The target was an ApaG domain-containing protein from Commensalibacter.

Target sequence: MDYQIPPLLFSSITKKDKEQYRDLYEDFFVFKTMSHNVHIAIYPSWLEEYSYPRRNIYSWTYHVCIENHNKTPIYILNKTWNIIKENNQVTTIDTKLVIDDVAKVNPNEVCEYTSCITLNTSSNIVKGHFRITDDTGQILNIDIPSFTLDNPYDFYSVN

Starting minibinder sequence: MRRSRRRELRELVREILELILKIVRERADQGNSPEVDLYFKKNEKGNWKFYVIVTDLDTGSSETAIFDFEFN

A model of the two together, with the target as the first chain:
């Protein structure tokens, strides 16, 4: 079974365009938050064909939508993830998102990207933030919604 | 023959996703914990640029590949 990542455009989608594609996300589990007039939505999905539990290889995608509700542009610099594994180990990763240019998100635009991630534990919590700047030059941390990366066949899962 | 204008963005995105999933599998088979980020950005000429960032979650090291595609 192939996982199909939504073919959304990076950094030029208006609210109206997002509403046009709403049906693509209807079946996805979503985590959402709002801070500093920036909406963040994260859609994780299990990659069964890229997971090998006998070898402690567990894979997911997560799709990220960042919507700017400010009246001026924001510029996404990097992400910082804290991955809390079910064995209570914590991994902190800091990743630059754009190498050539600071990712610019104009007012009422949506920036989207997709990540594929492999972990050695079947149940994980991800916390973190995006570091952004604006036209005033200030640096802000925009917290993500905490989200989970779970094996849906783990019989210790809630459902 | 140059047929880039007829090539659908959907087919290109699918090809890039298949590359990403191959990278994830190869790194996982080596015992690593990869994270692979896919970003794409439309330049001022209307052409698509794709960024694939591969991060080893155990070491924190990362590599970036950039793919430029022109749709004339």
């Amino acid at each position: 079974m192939d996982y199909q990542i939504p073919p959304l455009l990076f950094s030029s989608i208006t609210k109206k365009d997002k509403e046009q594609y709403r049906d693509l996300y209807e079946d996805f589990f979503v985590f959402k938050t709002m801070s500093h007039n920036v909406h963040i939505a994260i859609y994780p999905s299990w990659l069964e064909e890229y997971s090998y539990p006998r070898r402690n290889i567990y894979s997911w995608t997560y799709h990220v939508c960042i919507e700017n509700h400010n009246k001026t542009p924001i510029y996404i610099l990097n992400k910082t993830w804290n991955i809390i594994k079910e064995n209570n180990q914590v991994t902190t990763i800091d990743t630059k998102l754009v190498i050539d240019d600071v990712a610019k998100v104009n007012p009422n635009e949506v920036c989207e990207y997709t990540s594929c991630i492999t972990l050695n534990t079947s149940s994980n919590i991800v916390k973190g933030h995006f570091r952004i700047t604006d036209d005033t030059g200030q640096i802000l941390n925009i917290d993500i919604p905490s989200f989970t990366l779970d094996n849906p066949y783990d019989f210790y899962s809630v459902n | 023959m140059r047929r880039s204008r007829r090539r659908e963005l959907r087919e290109l995105v699918r090809e890039i996703l298949e590359l990403i999933l191959k990278i994830v599998r190869e790194r996982a088979d080596q015992g690593n914990s990869p994270e692979v980020d896919l970003y794409f950005k439309k330049n001022e000429k209307g052409n698509w640029k794709f960024y694939v960032i591969v991060t080893d979650l155990d070491t924190g090291s990362s590599e970036t590949a950039i793919f430029d595609f022109e749709f004339n």

All structures, and all verdicts on whether binding rose, fell or held, were computed rather than measured.

## Candidate 1

Once Leu21Glu + Asn32Leu + Glu35Pro + Tyr39Glu was in the binder, predicted affinity was far lower, and no reliable complex emerged. In the starting design, Glu35 formed a hydrogen bond with target Tyr62 and a salt bridge with target Lys79, from a strand whose backbone paired with the target's. Proline could make neither bond and may have distorted that strand. The new glutamates also put charge where the binder had packed against target Tyr50 and Tyr113.

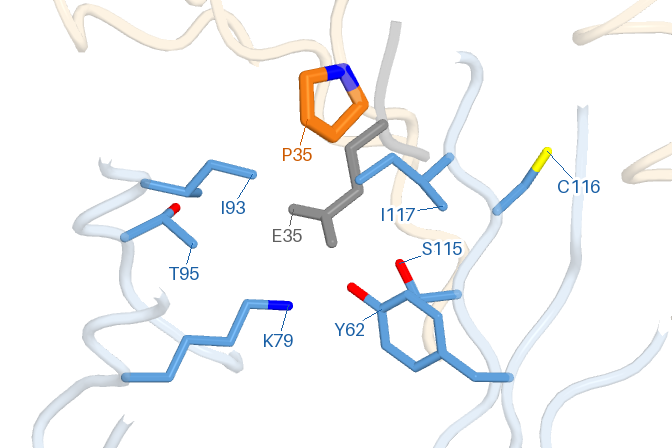
Glu35Pro, with the old side chain in gray, the new one in orange, and target residues including Tyr62, Lys79 and Ile117 in blue. Only one of the repeated predictions is pictured each time, with dashes for its possible hydrogen bonds; the discussion ignores those that don't recur across predictions.

## Candidate 2

With Glu35Lys + Tyr39Ser + Lys41Arg + Lys49Ser in place, the target was predicted to be engaged far worse than by the parent sequence, still the starting design. The binder could not be placed with confidence. Lysine at 35 would have faced the like charge of target Lys79, while serine at 39 removed a ring that had rested on target Leu97 and Tyr113. Either could have been costly.

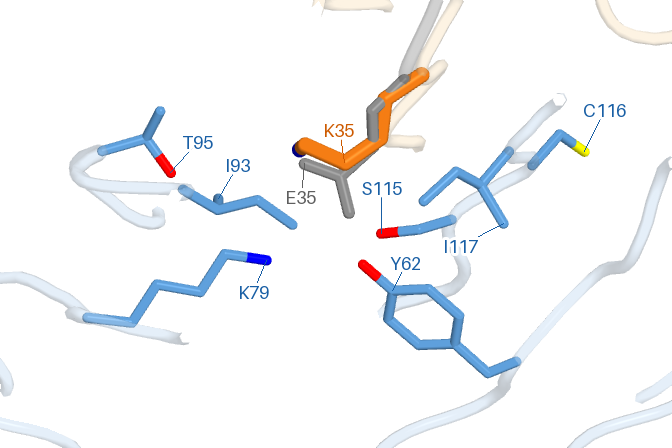
Glu35Lys beside target Tyr62, Lys79 and Ser115.

## Candidate 3

The Tyr39Lys + Thr55Leu change was roughly neutral for predicted binding, and was not kept. Binder Lys39 still lay against target Tyr113 and traded target Leu97 for Val102. On the binder's second strand, Leu55 packed against target Ile93, which threonine had only grazed. Perhaps lysine's methylene groups partly stood in for the ring, or a gain at one position offset a loss at the other.

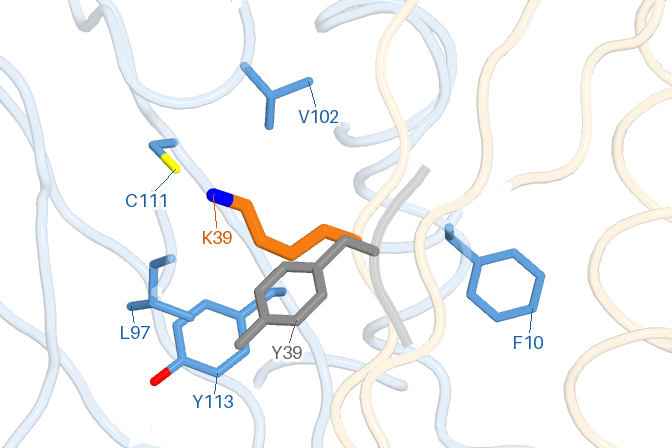
Tyr39Lys with target Leu97, Val102 and Tyr113.

## Candidate 4

With Arg14Gln + Leu17Tyr + Asp37Thr + Tyr39Phe, the binder was expected to bind more avidly, and this became the parent sequence. On the first strand, Thr37 gave up aspartate's salt bridge to target Lys79 but kept the packing against target Tyr113 and the hydrogen bond to target Ser115. Binder Phe39 also stayed on that tyrosine. In the helix, Gln14 reached target Tyr3, and position 17 moved from target Ile5 to Pro6. Threonine's preference for strands may have helped, though no replacement was tested alone.

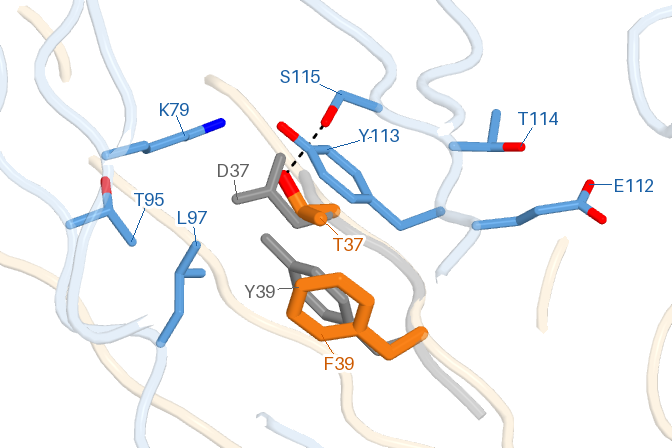
Asp37Thr + Tyr39Phe with target Lys79, Leu97, Tyr113 and Ser115.

## Candidate 5

The Arg10Glu + Ser33Asn variant was set against the parent sequence, and its computed binding was superior, so both replacements were carried forward. In the loop before the binder's first strand, Asn33 settled against target Leu119, which serine had only brushed. Helix position 10 lost a marginal contact with target Ile5, while binder Phe39 gained target Val98 and Cys111. A snugger loop was a plausible cause, but could not be separated from the charge reversal.

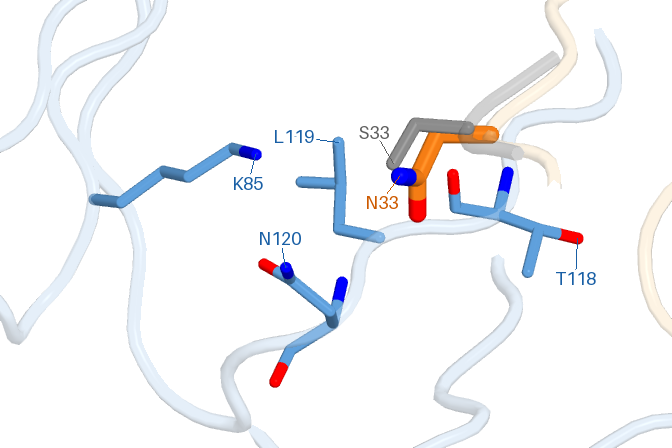
Ser33Asn near target Thr118, Leu119 and Asn120.

## Candidate 6

On this prediction, Leu9Met + Leu21Met + Lys49Glu made binding far weaker. Reversing the charge at binder position 49 removed a salt bridge to target Asp100 and presumably introduced repulsion. In the helix, Met9 lost leucine's contact with the target's own Leu9, although Met21 kept target Tyr50 and added Leu47. Binder Asn33 and Phe39 also lost their recently gained packing.

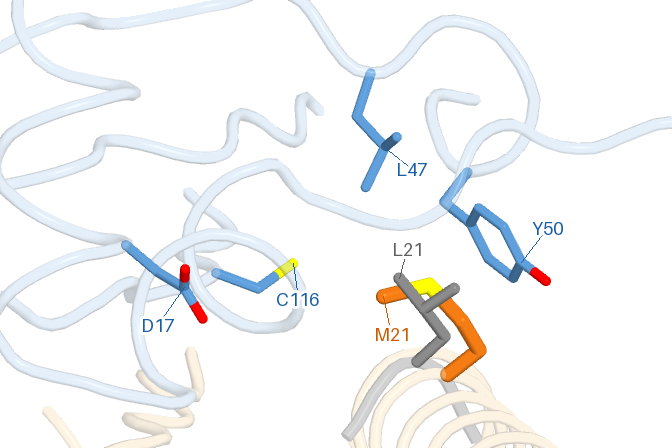
Leu21Met with target Leu47, Tyr50 and Cys116.

## Candidate 7

Once Glu10Tyr + Leu38Ile + Thr55Ile was introduced, modelled affinity was much lower. Binder Ile38 kept the backbone hydrogen bond to target Thr114, Ile55 packed against target Thr95, and binder Tyr10 found no lasting partner. Elsewhere, binder Phe39 lost target Val98 and Cys111, while binder Tyr51 gained target Ile99 and Val102. These mixed shifts did not explain so large a drop.

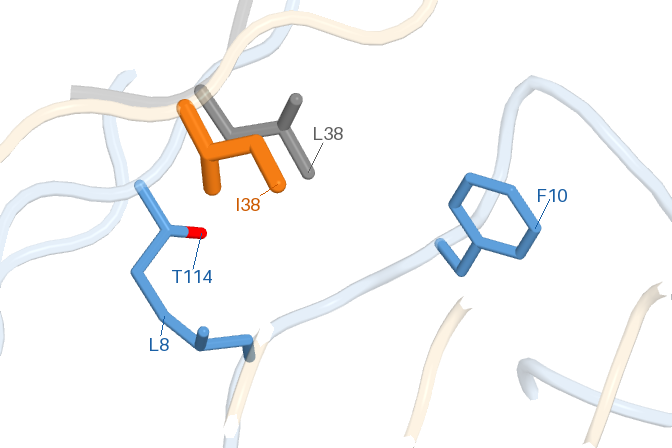
Leu38Ile with target Leu8, Phe10 and Thr114.

## Candidate 8

With Val24Trp + Asn33Ser + Glu35Phe + Phe39Val in place, predicted engagement was far poorer than the parent sequence's, with no dependable bound structure. Phenylalanine could not replace glutamate's bonds to target Tyr62 and Lys79. Tryptophan may have been too bulky where the helix met target Cys116, and valine was probably too short to cover target Val98, Ala103, Cys111 and Tyr113 as binder Phe39 had.

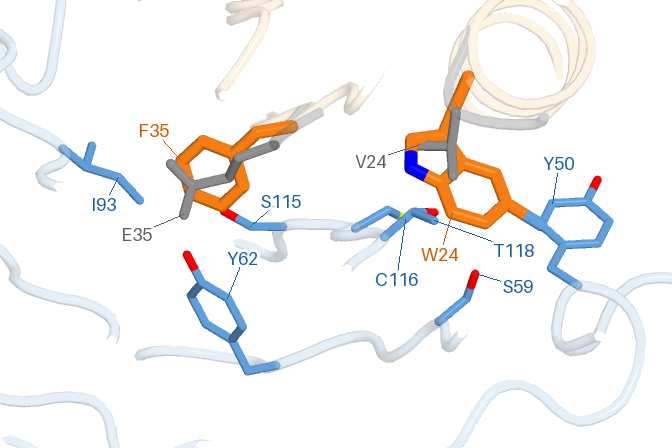
Glu35Phe + Val24Trp among target Tyr50, Tyr62, Cys116 and Thr118.

## Candidate 9

The Leu21Phe + Val24Asn + Arg25Gln + Phe39His change hurt predicted binding. Parts of the binder's helix gained contacts: Phe21 spread from target Tyr50 onto Leu47, Thr61 and Cys116, and binder Asn24 hydrogen-bonded to target Thr118. However, His39 retained only target Tyr113, and the salt bridge to target Asp100 disappeared. The smaller, more polar histidine may have been a poor match for the largely nonpolar patch that phenylalanine had covered.

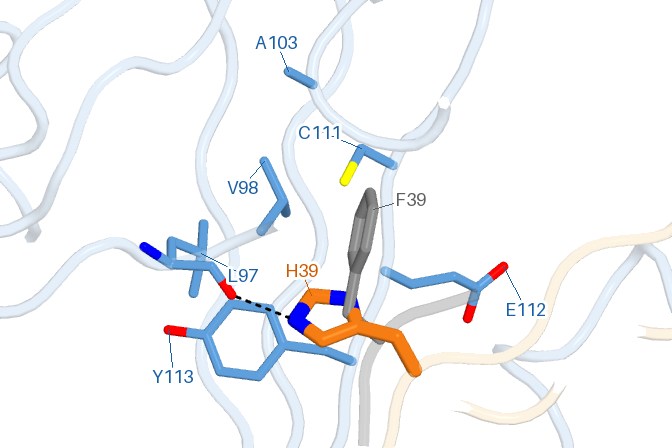
Phe39His with target Val98, Ala103, Cys111 and Tyr113.

## Candidate 10

With Leu21Asp + Glu35Lys + Lys49Arg, the binder was expected to bind far less avidly, and its position on the target was uncertain. Arginine preserved the charge that had paired with target Asp100, making the other replacements likelier causes. Aspartate put a charge where leucine had met the ring of target Tyr50, and lysine again removed the acidic partner of target Lys79.

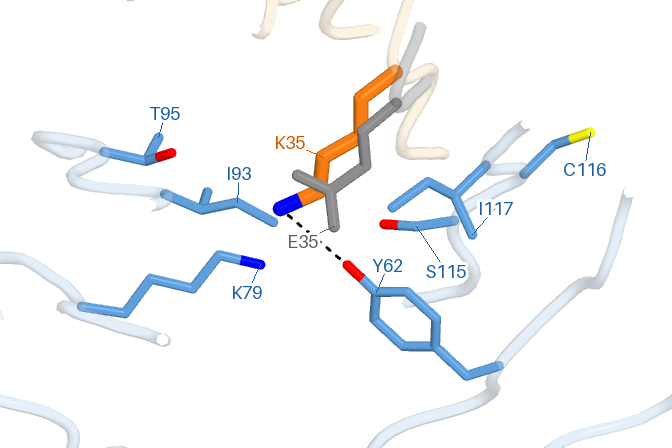
Glu35Lys with target Tyr62, Lys79 and Ile117.

## Candidate 11

Set against the parent sequence, the Leu38Met + Leu57Ile variant showed far inferior computed binding. Locally, little looked amiss. Binder Met38 kept its backbone bond to target Thr114, and loop residue Ile57 added target Ile83 and Thr91 to the existing Ile93 and Ile117. Binder Phe39 and Thr64 lost target Cys111 and Ile99, respectively, but the contacts offered no clear explanation. As in candidate 7, a conservative replacement of binder Leu38 accompanied a large loss.

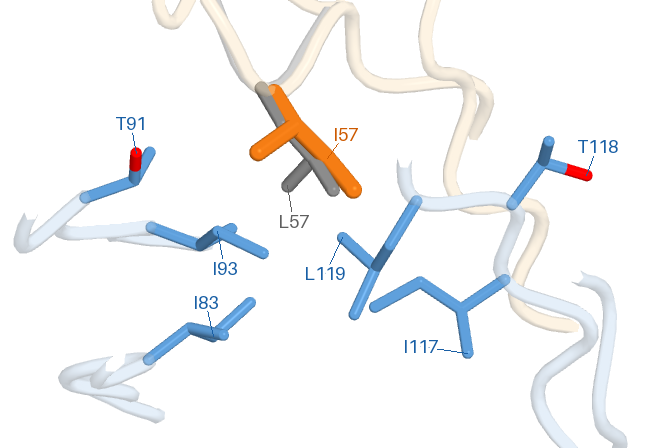
Leu57Ile with target Ile83, Thr91, Ile93 and Ile117.

## Candidate 12

Gln14Tyr + Glu35Phe + Thr37Gln was predicted to make binding much weaker, and gave no trustworthy complex. Binder Gln14 had no stable contact in the parent sequence, which pointed toward the strand replacements. Phenylalanine again removed the polar bonds to target Tyr62 and Lys79, and the longer glutamine may have spoiled threonine's fit against target Tyr113 and Ser115.

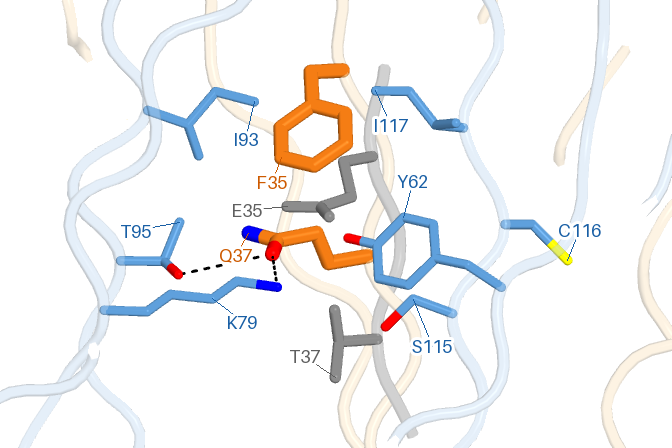
Glu35Phe + Thr37Gln with target Tyr62, Lys79 and Ser115.

## Candidate 13

Once Val13Phe + Leu21Tyr + Asp29Tyr + Thr55Tyr was in the sequence, predicted affinity was lower. Each new tyrosine found partners, with binder Tyr21 touching target Leu47, Tyr50 and Cys116, and binder Tyr55 bonding to the backbone of target Thr92 and Asp94. But binder Tyr29 exchanged a salt bridge with target Arg55 for packing, and position 13 lost target Leu9. The added aromatic surface apparently did not repay the losses.

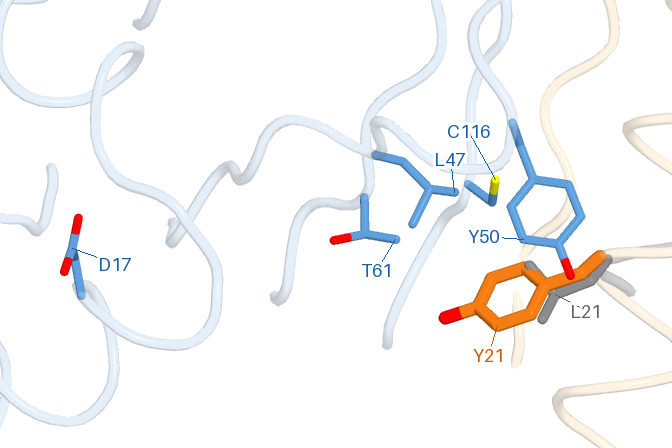
Leu21Tyr with target Leu47, Tyr50 and Cys116.

## Candidate 14

With Ala28Met + Asp29Gln in place, the target was engaged far worse in the prediction than by the parent sequence. On the binder's helix, Met28 extended from target Ile57 to Tyr52 and Thr118, while neutral Gln29 lost the salt bridge to target Arg55. Binder Asn33 and Pro34 also lost their packing against target Leu119 and Thr118. The missing charge, crowding by methionine, or both could have been responsible.

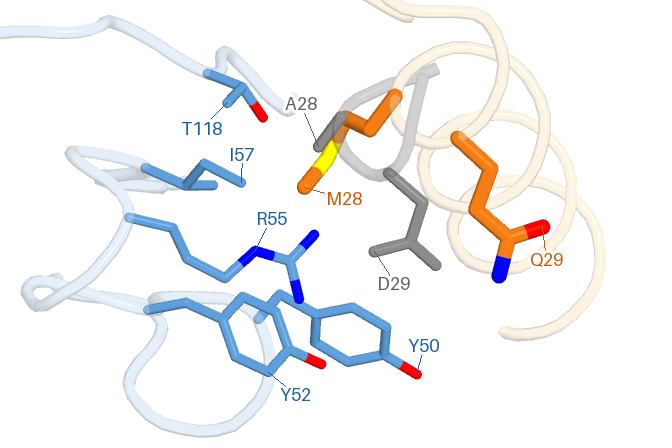
Ala28Met + Asp29Gln with target Tyr52, Arg55, Ile57 and Thr118.

## Candidate 15

The Leu21Gln + Asn33Asp + Thr64Val + Phe71Tyr change badly hurt modelled binding. Binder Gln21 gained a hydrogen bond to target Tyr50, and Asp33 formed a salt bridge with target Lys85 but left target Leu119. Binder Val64 stayed on target Ile99, and position 71 remained without a partner. Polar groups must shed water to enter an interface, and that cost may have outweighed the new bonds.

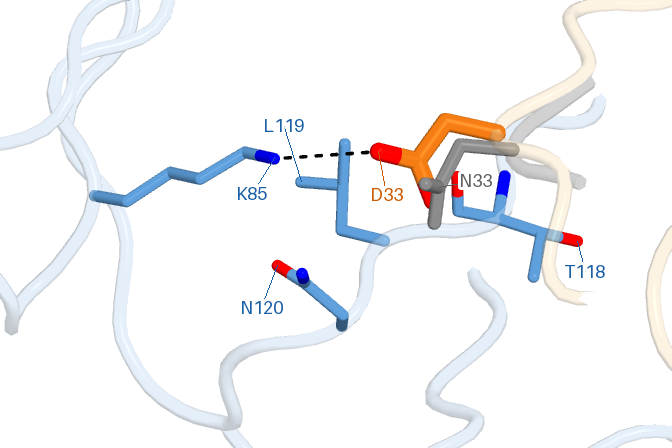
Asn33Asp with target Lys85, Thr118 and Leu119.

## Candidate 16

With Tyr17Glu + Ile53Phe + Leu57Lys + Phe71Pro, the binder was expected to hold the target much less tightly. Binder Lys57 touched only target Thr91, abandoning target Ile93 and Ile117, a hydrophobic surface that probably disfavored a charge. Binder position 17 shifted from target Ile13 to Leu9, and position 53 from target Leu97 to Ile99, so the damage may have been shared. Binder Pro71 made no persistent contact.

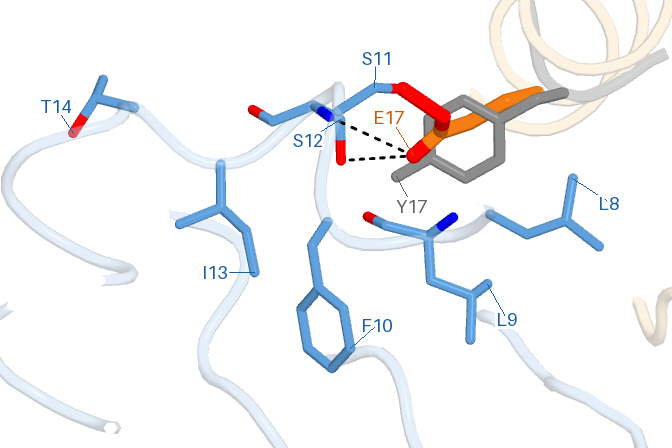
Tyr17Glu with target Leu9, Phe10 and Ile13.

## Candidate 17

The Glu8Gln + Val24Leu + Leu57Ile variant was superior in computed binding and became the parent sequence. Binder Leu24 reached target Ile117 as well as Cys116, while binder Gln8 had no regular partner. Ile57 nestled among target Ile83, Thr91, Ile93, Ile117 and Leu119, and its neighbor Asp58 gained a salt bridge to target Lys85. Fuller hydrophobic packing was a likely benefit. Since Leu57Ile had also appeared in candidate 11, the accompanying replacements evidently mattered.

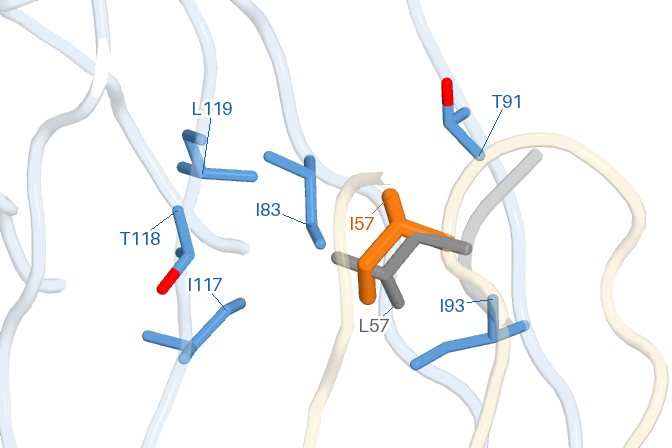
Leu57Ile among target Ile83, Thr91, Ile93, Ile117 and Leu119.

## Candidate 18

On this prediction, Glu35Asn + Leu38Met made binding far weaker, leaving no convincing bound arrangement. Asparagine is shorter than glutamate and uncharged, so it could not preserve the salt bridge to target Lys79. Leu38Met had still allowed a defined complex in candidate 11, suggesting that losing binder Glu35 caused the uncertain placement, though both replacements may have contributed to the drop.

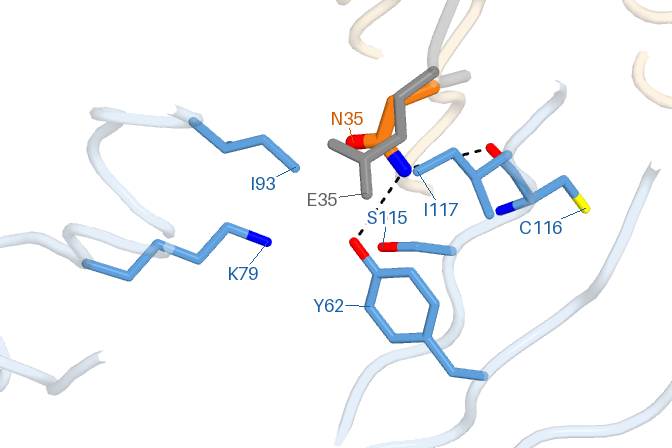
Glu35Asn with target Tyr62, Lys79 and Ser115.

## Candidate 19

Once Glu35Trp + Ile57Leu was introduced, predicted affinity was far lower, and the binder had no well-defined position. Leucine at 57 had been compatible with earlier parent sequences, so tryptophan was the likelier cause. It put a large, uncharged ring where the binder's carboxylate had joined target Tyr62 and Lys79.

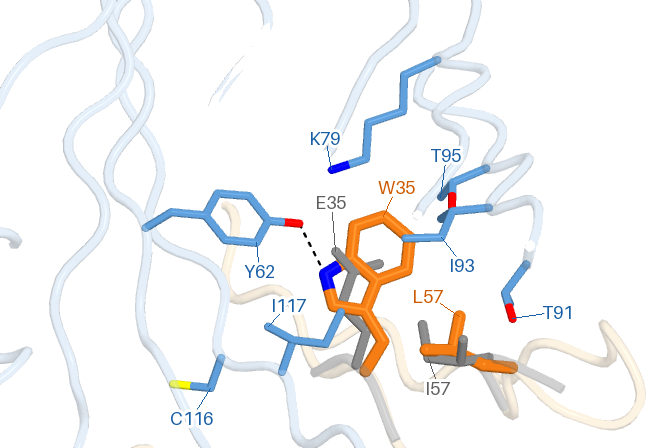
Glu35Trp + Ile57Leu with target Tyr62, Lys79, Ile93 and Ile117.

## The resulting design

Candidate 17 was the best overall, with far better predicted binding than the starting design. It carried Glu8Gln + Arg10Glu + Arg14Gln + Leu17Tyr + Val24Leu + Ser33Asn + Asp37Thr + Tyr39Phe + Leu57Ile.

Final sequence: MRRSRRRQLEELVQEIYELILKILRERADQGNNPEVTLFFKKNEKGNWKFYVIVTDIDTGSSETAIFDFEFN

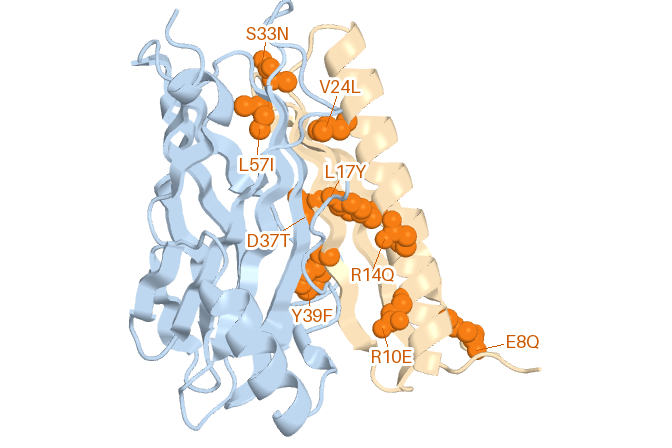
The whole final complex, with the target in pale blue, the binder in pale orange, and side chains that differ from the start as orange spheres.

## What the target wanted

The predictions favored a binder strand whose Pro34, Val36 and Leu38 paired through the backbone with target Thr118, Cys116 and Thr114. The clearest side-chain preference was glutamate at 35, bonded to target Tyr62 and Lys79. Every candidate that replaced it lacked a reliable complex, and no other candidate did, although it was never replaced alone.

Around that anchor, the favored binder had threonine at 37 for target Ser115, phenylalanine at 39 for the patch around target Tyr113, and asparagine at 33 beside target Leu119. Aliphatic side chains supplied further packing: leucines at 21 and 24 near target Tyr50 and Cys116, and isoleucine at 57 near target Ile93 and Ile117. Binder Asp29, Lys41, Lys49 and Asp58 complemented the charges of target Arg55, Asp101, Asp100 and Lys85, respectively.

With the caution that all replacements came in groups, the predictions argued against changing binder Glu35, Leu21 or Leu38, removing the acid at 29, reversing the charge at 49, or putting lysine at 57. They favored modest refinements of packing that preserved the polar anchor, and extra bulk or new contacts alone were no assurance of improvement.